# Tuning an antibody Fv against a MoaD/ThiS family protein

The target is a MoaD/ThiS family protein from Gudongella oleilytica: MKIYVKYLGVMDYDLPLEIIINEGSTIKNLFDEILDDDKELFNSVFLVNNLPASLEQELKEGDTLLILQVLGGG

The starting Fv, numbered sequentially along each chain: VH: QVQLQESGPGLVKPSETLSLTCAVSGYSDSGGYSWGWIRQPPGKGLEWIGSIYLNEIPAYNPSLKSRVTISVDTSKNQFSLKLSSVTAADTAVYYCAGGEILTLAFDNWGQGTLVTVSS VL: QSVLTQPPSVSAAPGQKVTISCSGSSSVKNMDDVSWYQQLPGTAPKKLIYDVNKRASGIPDRFSGSKSGTSATLGITGLQTGDEADYYCGTPLNPDLYVFGGGTKLEIK

The predicted pose of the binder on its target:
Amino acid sequence: MKIYVKYLGVMDYDLPLEIIINEGSTIKNLFDEILDDDKELFNSVFLVNNLPASLEQELKEGDTLLILQVLGGG
Amino acid sequence: QVQLQESGPGLVKPSETLSLTCAVSGYSDSGGYSWGWIRQPPGKGLEWIGSIYLNEIPAYNPSLKSRVTISVDTSKNQFSLKLSSVTAADTAVYYCAGGEILTLAFDNWGQGTLVTVSS
Amino acid sequence: QSVLTQPPSVSAAPGQKVTISCSGSSSVKNMDDVSWYQQLPGTAPKKLIYDVNKRASGIPDRFSGSKSGTSATLGITGLQTGDEADYYCGTPLNPDLYVFGGGTKLEIK
Repeated sequence: MKIYVKYLGVMDYDLPLEIIINEGSTIKNLFDEILDDDKELFNSVFLVNNLPASLEQELKEGDTLLILQVLGGG
Repeated sequence: QVQLQESGPGLVKPSETLSLTCAVSGYSDSGGYSWGWIRQPPGKGLEWIGSIYLNEIPAYNPSLKSRVTISVDTSKNQFSLKLSSVTAADTAVYYCAGGEILTLAFDNWGQGTLVTVSS
Repeated sequence: QSVLTQPPSVSAAPGQKVTISCSGSSSVKNMDDVSWYQQLPGTAPKKLIYDVNKRASGIPDRFSGSKSGTSATLGITGLQTGDEADYYCGTPLNPDLYVFGGGTKLEIK
């Protein structure tokens, strides 16, 4: 299935704008396949189609995933 | 049709705290939103002060971070700015703004309010 | 010294076209999330363009956006006197930092 990924953070990841993954994949599965299980991103804010999401959320064909790597707050 | 309106004192003395509130209307909590404050000194450009994601995750301009607090009161549909220890350099029109997080932009803006820092 | 550099002003006659550039410093990795804002005299800014080239609701197609490397461009064709305004580019650099360009004054002469 095809999904669209936007990343905003401080890491230098080489992510394509479009990613092909297996049907039934979760956000966590995407990281295991693409990001070498980088656990620093697990504390990011995830949005699927502008709705807050968890690592366990299943992705669907045509979804847009936004990854916000928030490093500090106030 | 989200609408934003700034309120607060237009005159603040040096060393005091600037305090503004933004009232939000026409917003239903159906997605990921951020709220922010931007300022514009007279005759100059826009400067981002800070934002707050999902009503609870603040981010502040590093040049102001030690003096800035943004908070949300969801029961009143309001968010606020506090900027401590002001000087004449903090004189500006202050805008509240907001938008869907996915757009990574400020979709909606208040009309702006001039705050003058003067003795 | 600015993170995003814009020309201070541009001018053109009604009916002509202009471009407004937004050049990122070395701290700018890309312009994938650039937006453009219009500020009419005496008013608040308004979003024109987001995600490089997507027009905000109600914005006519004579406004366009593009990018190349760490630079972005706003294009305006068929200039009208009502387009006389200040134009700002803006982009997040990361979730903890949003920056605006210095602004470009468009004069219609």

Every structure and binding outcome here is a computed prediction, untested by experiment.

## 1. VH S30I, L54S and P58S

VH S30 in CDR-H1 grazes target L51. In CDR-H2, VH L54 brushes target V45 and P52, while VH P58 has no steady contact. Is this variant going to bind worse than the starting design, our first baseline?

Prediction: Yes, much worse. No reliable pose emerges. Losing a leucine and a stiffening proline may unsettle CDR-H2, but the three mutations cannot be separated.

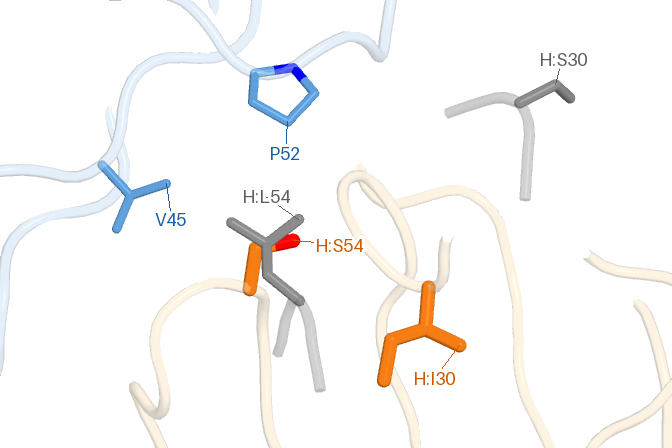
VH L54S and S30I with target V45 and P52; old side chains are gray, new ones orange and target residues blue. These views use one predicted model apiece and draw its polar contacts as dashes; only those that persist from model to model count as bonds in the text.

## 2. VH Y53F, P58A and I101L

VH Y53 rests against target L68, and VH P58 makes no lasting contact. In CDR-H3, VH I101 packs against target L47, its backbone hydrogen-bonding to target N50. Would these mutations be a step backward?

Prediction: Yes, binding worsens. The binder's placement becomes uncertain. Even modest swaps remove a hydroxyl, loosen a backbone or move a branch point, and any of these might matter.

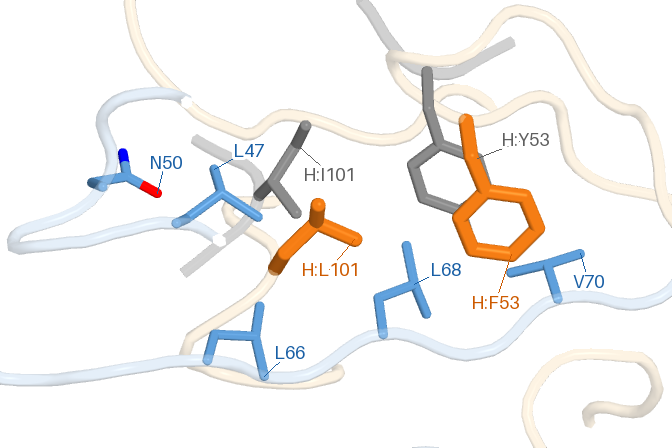
VH I101L and Y53F with target L47, N50, L66, L68 and V70.

## 3. VH I57N, Y60Q and L104H

In CDR-H2, VH I57 leans on target V70 and VH Y60 has no steady partner. VH L104 in CDR-H3 skims target K6, L8, L66 and L68. What's the effect on binding?

Prediction: Strongly negative. The complex has no dependable pose. Two aliphatic side chains facing mostly hydrophobic surface become polar, a plausible cause.

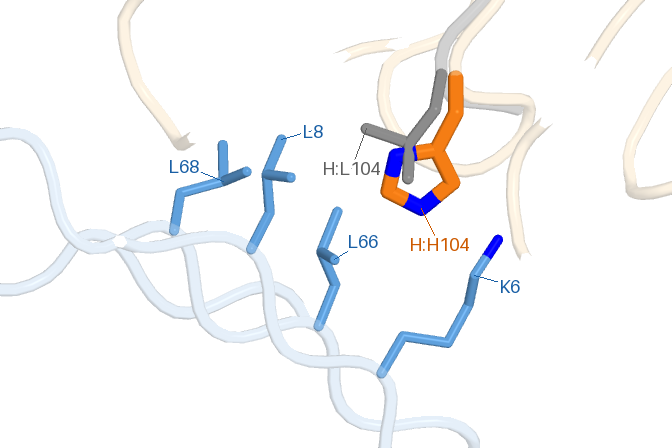
VH L104H, overlaid on the earlier design's pose, with target K6, L8, L66 and L68.

## 4. VH G32D, VL D51S and VL N94Y

The backbone of VH G32 hydrogen-bonds to target N50. VL D51 in CDR-L2 forms a salt bridge with target K6, and VL N94 in CDR-L3 lightly touches target L8, G9 and V10. Is this an upgrade?

Prediction: No, a major downgrade. No convincing pose is found. Replacing glycine could strain CDR-H1, though the missing charge in CDR-L2 or the bulky tyrosine could also be responsible.

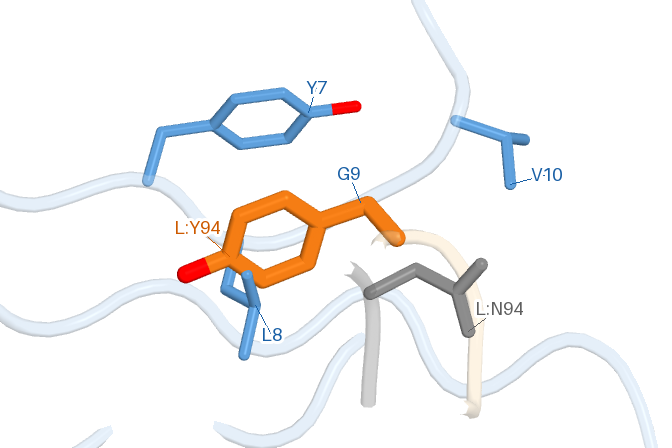
VL N94Y, overlaid on the earlier design's pose, with target Y7, L8, G9 and V10.

## 5. VH N55P

VH N55 sits in CDR-H2 without consistently touching the target. Will a proline here make binding worse?

Prediction: Yes, worse. The pose is no longer well defined. Proline restricts the backbone and lacks an amide hydrogen, so it may distort the loop carrying VH Y53 and I57.

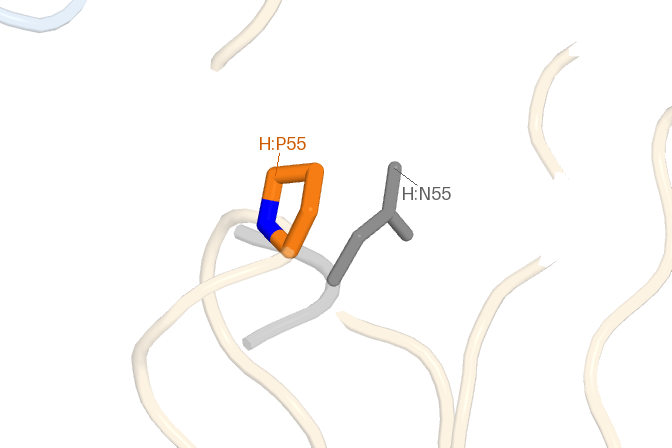
VH N55P, with no target residue near enough to draw.

## 6. VH S30Y

VH S30 has only its glancing contact with target L51. Would tyrosine be a step backward?

Prediction: Yes, a long one. There is no trustworthy pose, and the old contact does not explain the loss. Since variant 1 also enlarged this residue, CDR-H1 may need something small and polar here.

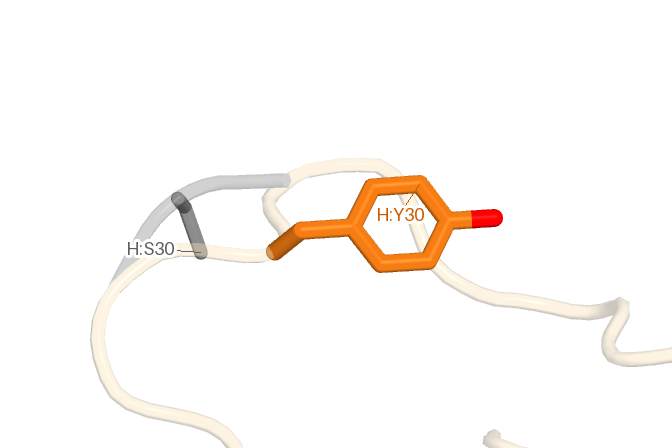
VH S30Y, overlaid on the earlier design's pose, with no target residue within drawing range.

## 7. VH L102W, VL P95M and VL D96Y

VH L102 in CDR-H3 packs against target N50 and L66, with backbone hydrogen bonds to target K6 and N50. In CDR-L3, VL P95 covers target L8, G9, L68, Q69 and V70, and VL D96 hydrogen-bonds to the backbone of target L71. What's the effect on binding?

Prediction: Positive. All three mutations join the baseline.

The pose shifts, giving up several contacts with target N50. VH W102 spreads across target Y4, V5, K6, L17, T64 and L66, keeping the bond to K6. VH I101 trades target L47 for L66.

VL M95 packs against target L8, L68 and Q69 and gains a backbone-to-backbone hydrogen bond with L8, which proline could not donate. VL Y96 lies against target V10, Q69 and L71, hydrogen-bonding to the backbones of the last two. Broader hydrophobic burial probably helps, though this variant cannot apportion the credit.

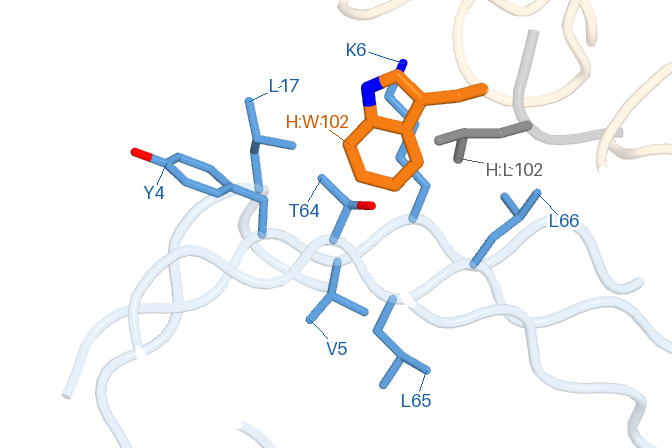
VH L102W with target Y4, V5, K6, L17, T64, L65 and L66.

## 8. VH G31A, VH T103N and VL M95L

VH G31 just reaches target N50, and VH T103 just reaches target K6. VL M95 packs against target L8, L68 and Q69 and bonds to the L8 backbone. Is this an upgrade?

Prediction: No, a downgrade. VH A31 meets target P52, but VH N103 has no steady contact. VL L95 exchanges target Q69 for V70 and loses the backbone bond. The VL D33 salt bridge to target K6 and the VL Y96 bond to target Q69 also disappear. Branched leucine may fit less well than flexible methionine, though it is only one suspect.

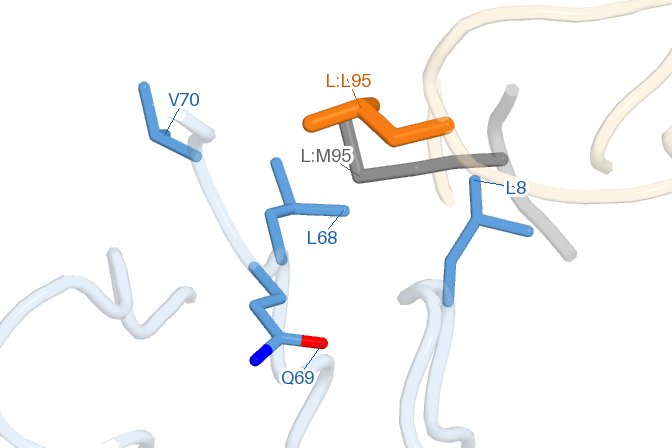
VL M95L with target L8, L68, Q69 and V70.

## 9. VH T103Y

VH T103, next to the tryptophan in CDR-H3, only brushes target K6. Is the tyrosine variant going to bind worse?

Prediction: No, better. VH Y103 enters the baseline, although it too only brushes target K6. VL M95 gains target G9, while VL D51 loses its salt bridge and VL Y96 leaves target V10. These contacts do not explain the gain; the ring may help by supporting the loop.

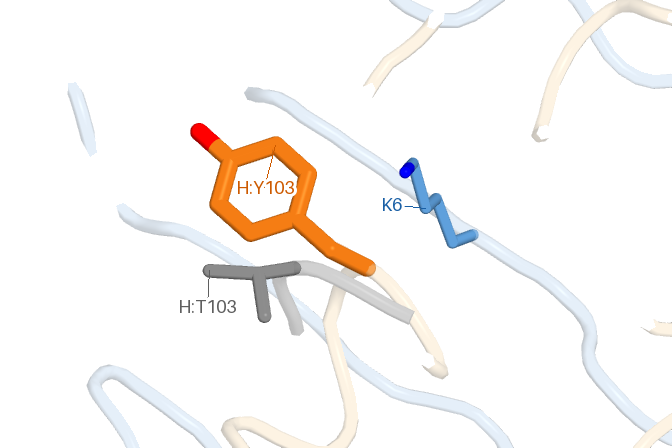
VH T103Y with target K6.

## 10. VH L54V, VH Y103R and VL K29L

In this baseline, VH L54 packs against target L47 and L68, VH Y103 grazes target K6, and VL K29 in CDR-L1 forms a salt bridge with target D12. Would these mutations set the binder back?

Prediction: Yes, binding worsens sharply. No pose is credible. Valine shortens a hydrophobic contact, arginine brings positive charge near a lysine, and leucine cannot pair with aspartate. Each could contribute.

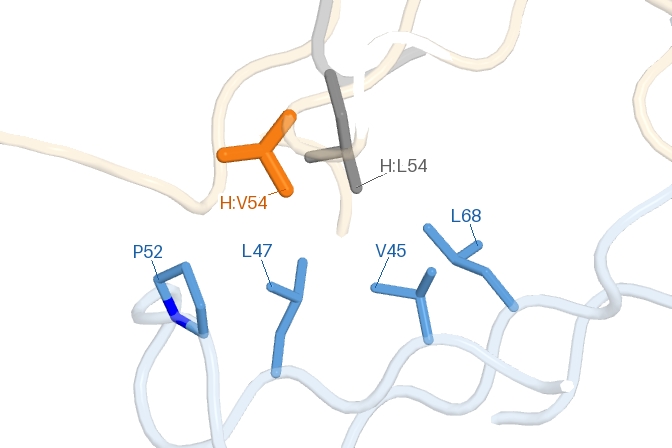
VH L54V with target V45, L47, P52 and L68.

## 11. VL Y96D

VL Y96 packs against target L71 and hydrogen-bonds to the backbone of target Q69. What does restoring the original aspartate do to binding?

Prediction: The effect is strongly negative. VL D96 only skims target V10 and L71. VL M95 loses its bond to target L8 and its contact with Q69, and VH W102 leaves target L17. This single change shows that the modelled interface depends on the tyrosine, probably for both its ring and its hydroxyl.

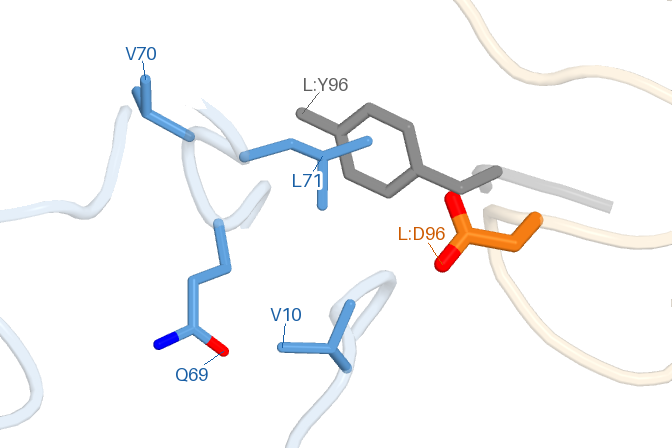
VL Y96D with target V10, Q69, V70 and L71.

## 12. VH W102F

VH W102 covers target Y4, V5, K6, L17, T64 and L66, with a backbone bond to K6. Is phenylalanine an upgrade?

Prediction: No, a steep downgrade. VH F102 misses target V5 and L17, though it picks up L65 and a bond to N50. The VL D51 salt bridge returns, but VH L54 leaves target L68. Tryptophan's larger ring system apparently fills this site better than phenylalanine or the original leucine.

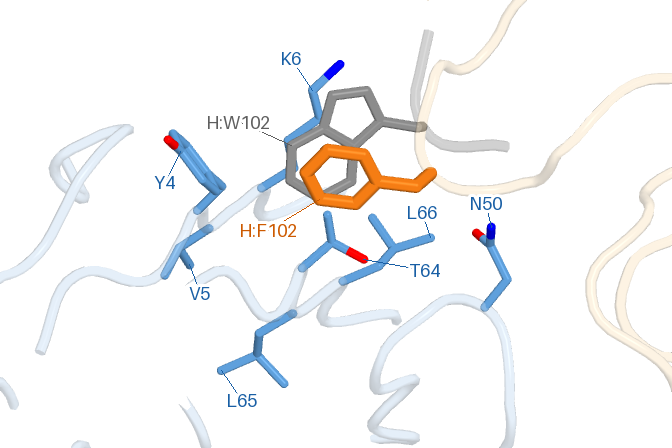
VH W102F with target Y4, V5, K6, N50, T64, L65 and L66.

## 13. VH G32I, VH I57N and VL Y96W

VH G32 now lightly touches target L47 and N50, and VH I57 rests on target V70. VL Y96 packs against target L71 and bonds to the Q69 backbone. Is this variant going to bind worse?

Prediction: Yes, far worse. VH I32 packs against target N50, but VH N57 hardly reaches target V70. VL W96 keeps target L71 without the hydrogen bond. Lost packing and a missing hydroxyl are plausible causes, as is replacing glycine, though none is isolated.

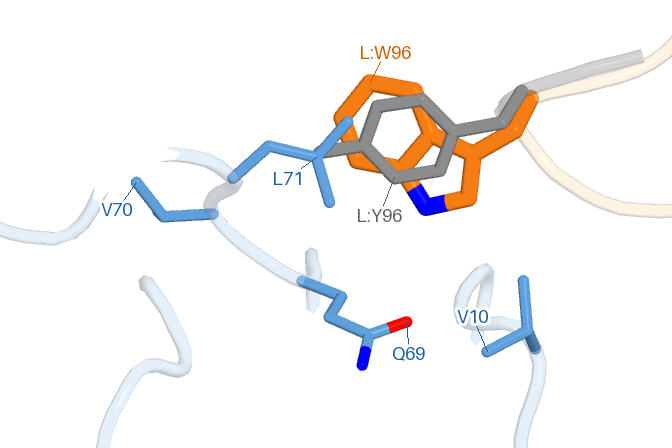
VL Y96W with target V10, Q69, V70 and L71.

## 14. VH S34M, VH L104M and VL D33E

VH S34 in CDR-H1 has no steady contact, VH L104 packs against target L8, and VL D33 in CDR-L1 forms a salt bridge with target K6. Would this be a step backward?

Prediction: No, a step forward. All three mutations carry into the baseline. VH M34 still has no steady contact, VH M104 keeps target L8, and VL E33 only grazes target K6. VL Y96 adds packing against target Q69. The contacts explain little; the methionines might improve packing within the binder.

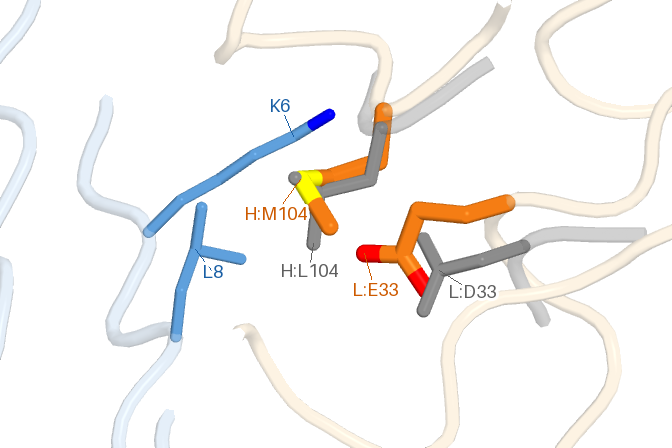
VH L104M and VL D33E with target K6 and L8.

## 15. VH G31N, VL D32N and VL N53S

VH G31 brushes target N50, while VL D32 and VL N53 make no lasting contact. What's the effect on binding?

Prediction: Neutral. The baseline stays. VH N31 packs against target L51, the two new VL residues still lack steady partners, and VL E33 forms a salt bridge with target K6. Added contacts need not improve predicted binding.

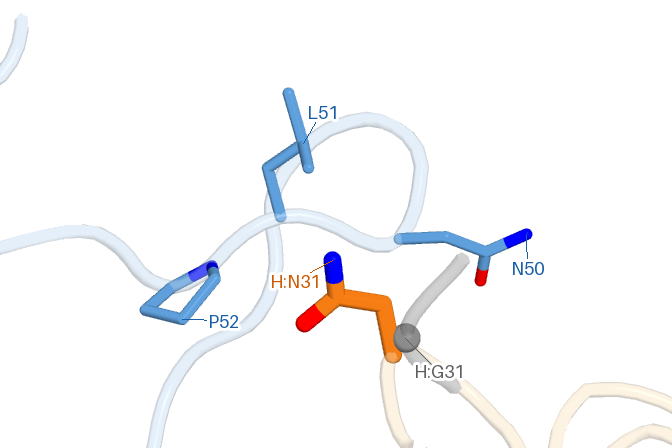
VH G31N with target N50, L51 and P52.

## What this target wants from a binder

Variant 14 is the best overall, predicted to bind far better than the start, with a confidently modelled interface. It carries VH S34M, L102W, T103Y and L104M, plus VL D33E, P95M and D96Y.

Its sequence: VH: QVQLQESGPGLVKPSETLSLTCAVSGYSDSGGYMWGWIRQPPGKGLEWIGSIYLNEIPAYNPSLKSRVTISVDTSKNQFSLKLSSVTAADTAVYYCAGGEIWYMAFDNWGQGTLVTVSS VL: QSVLTQPPSVSAAPGQKVTISCSGSSSVKNMDEVSWYQQLPGTAPKKLIYDVNKRASGIPDRFSGSKSGTSATLGITGLQTGDEADYYCGTPLNMYLYVFGGGTKLEIK

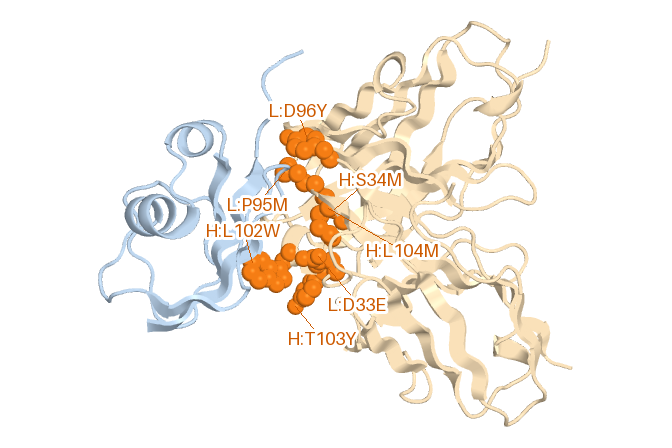
The final complex, with the target pale blue, the binder pale orange and side chains that differ from the start as orange spheres.

The predictions favor two specific aromatics: tryptophan at VH 102, spanning the target strands around Y4, K6 and L66, and tyrosine at VL 96, packing and hydrogen-bonding at target Q69 and L71. Tyrosine at VH 103 also helps, with little direct contact.

Around these, they favor hydrophobic side chains, on evidence from combined mutations. VL M95 and VH M104 meet target L8, VH L54 and I101 share target L68, and VH I57 covers target V70. VL M95 also bonds to the target backbone, and VL K29 pairs with target D12. Salt bridges to target K6 appear dispensable, since predicted binding improves twice as they are lost.

The predictions argue against shrinking VH W102, aspartate at VL 96, bulk at VH 30 and proline at VH 55. Less certainly, they discourage replacing VH G32 or putting polar residues at VH 54, 57 and 104.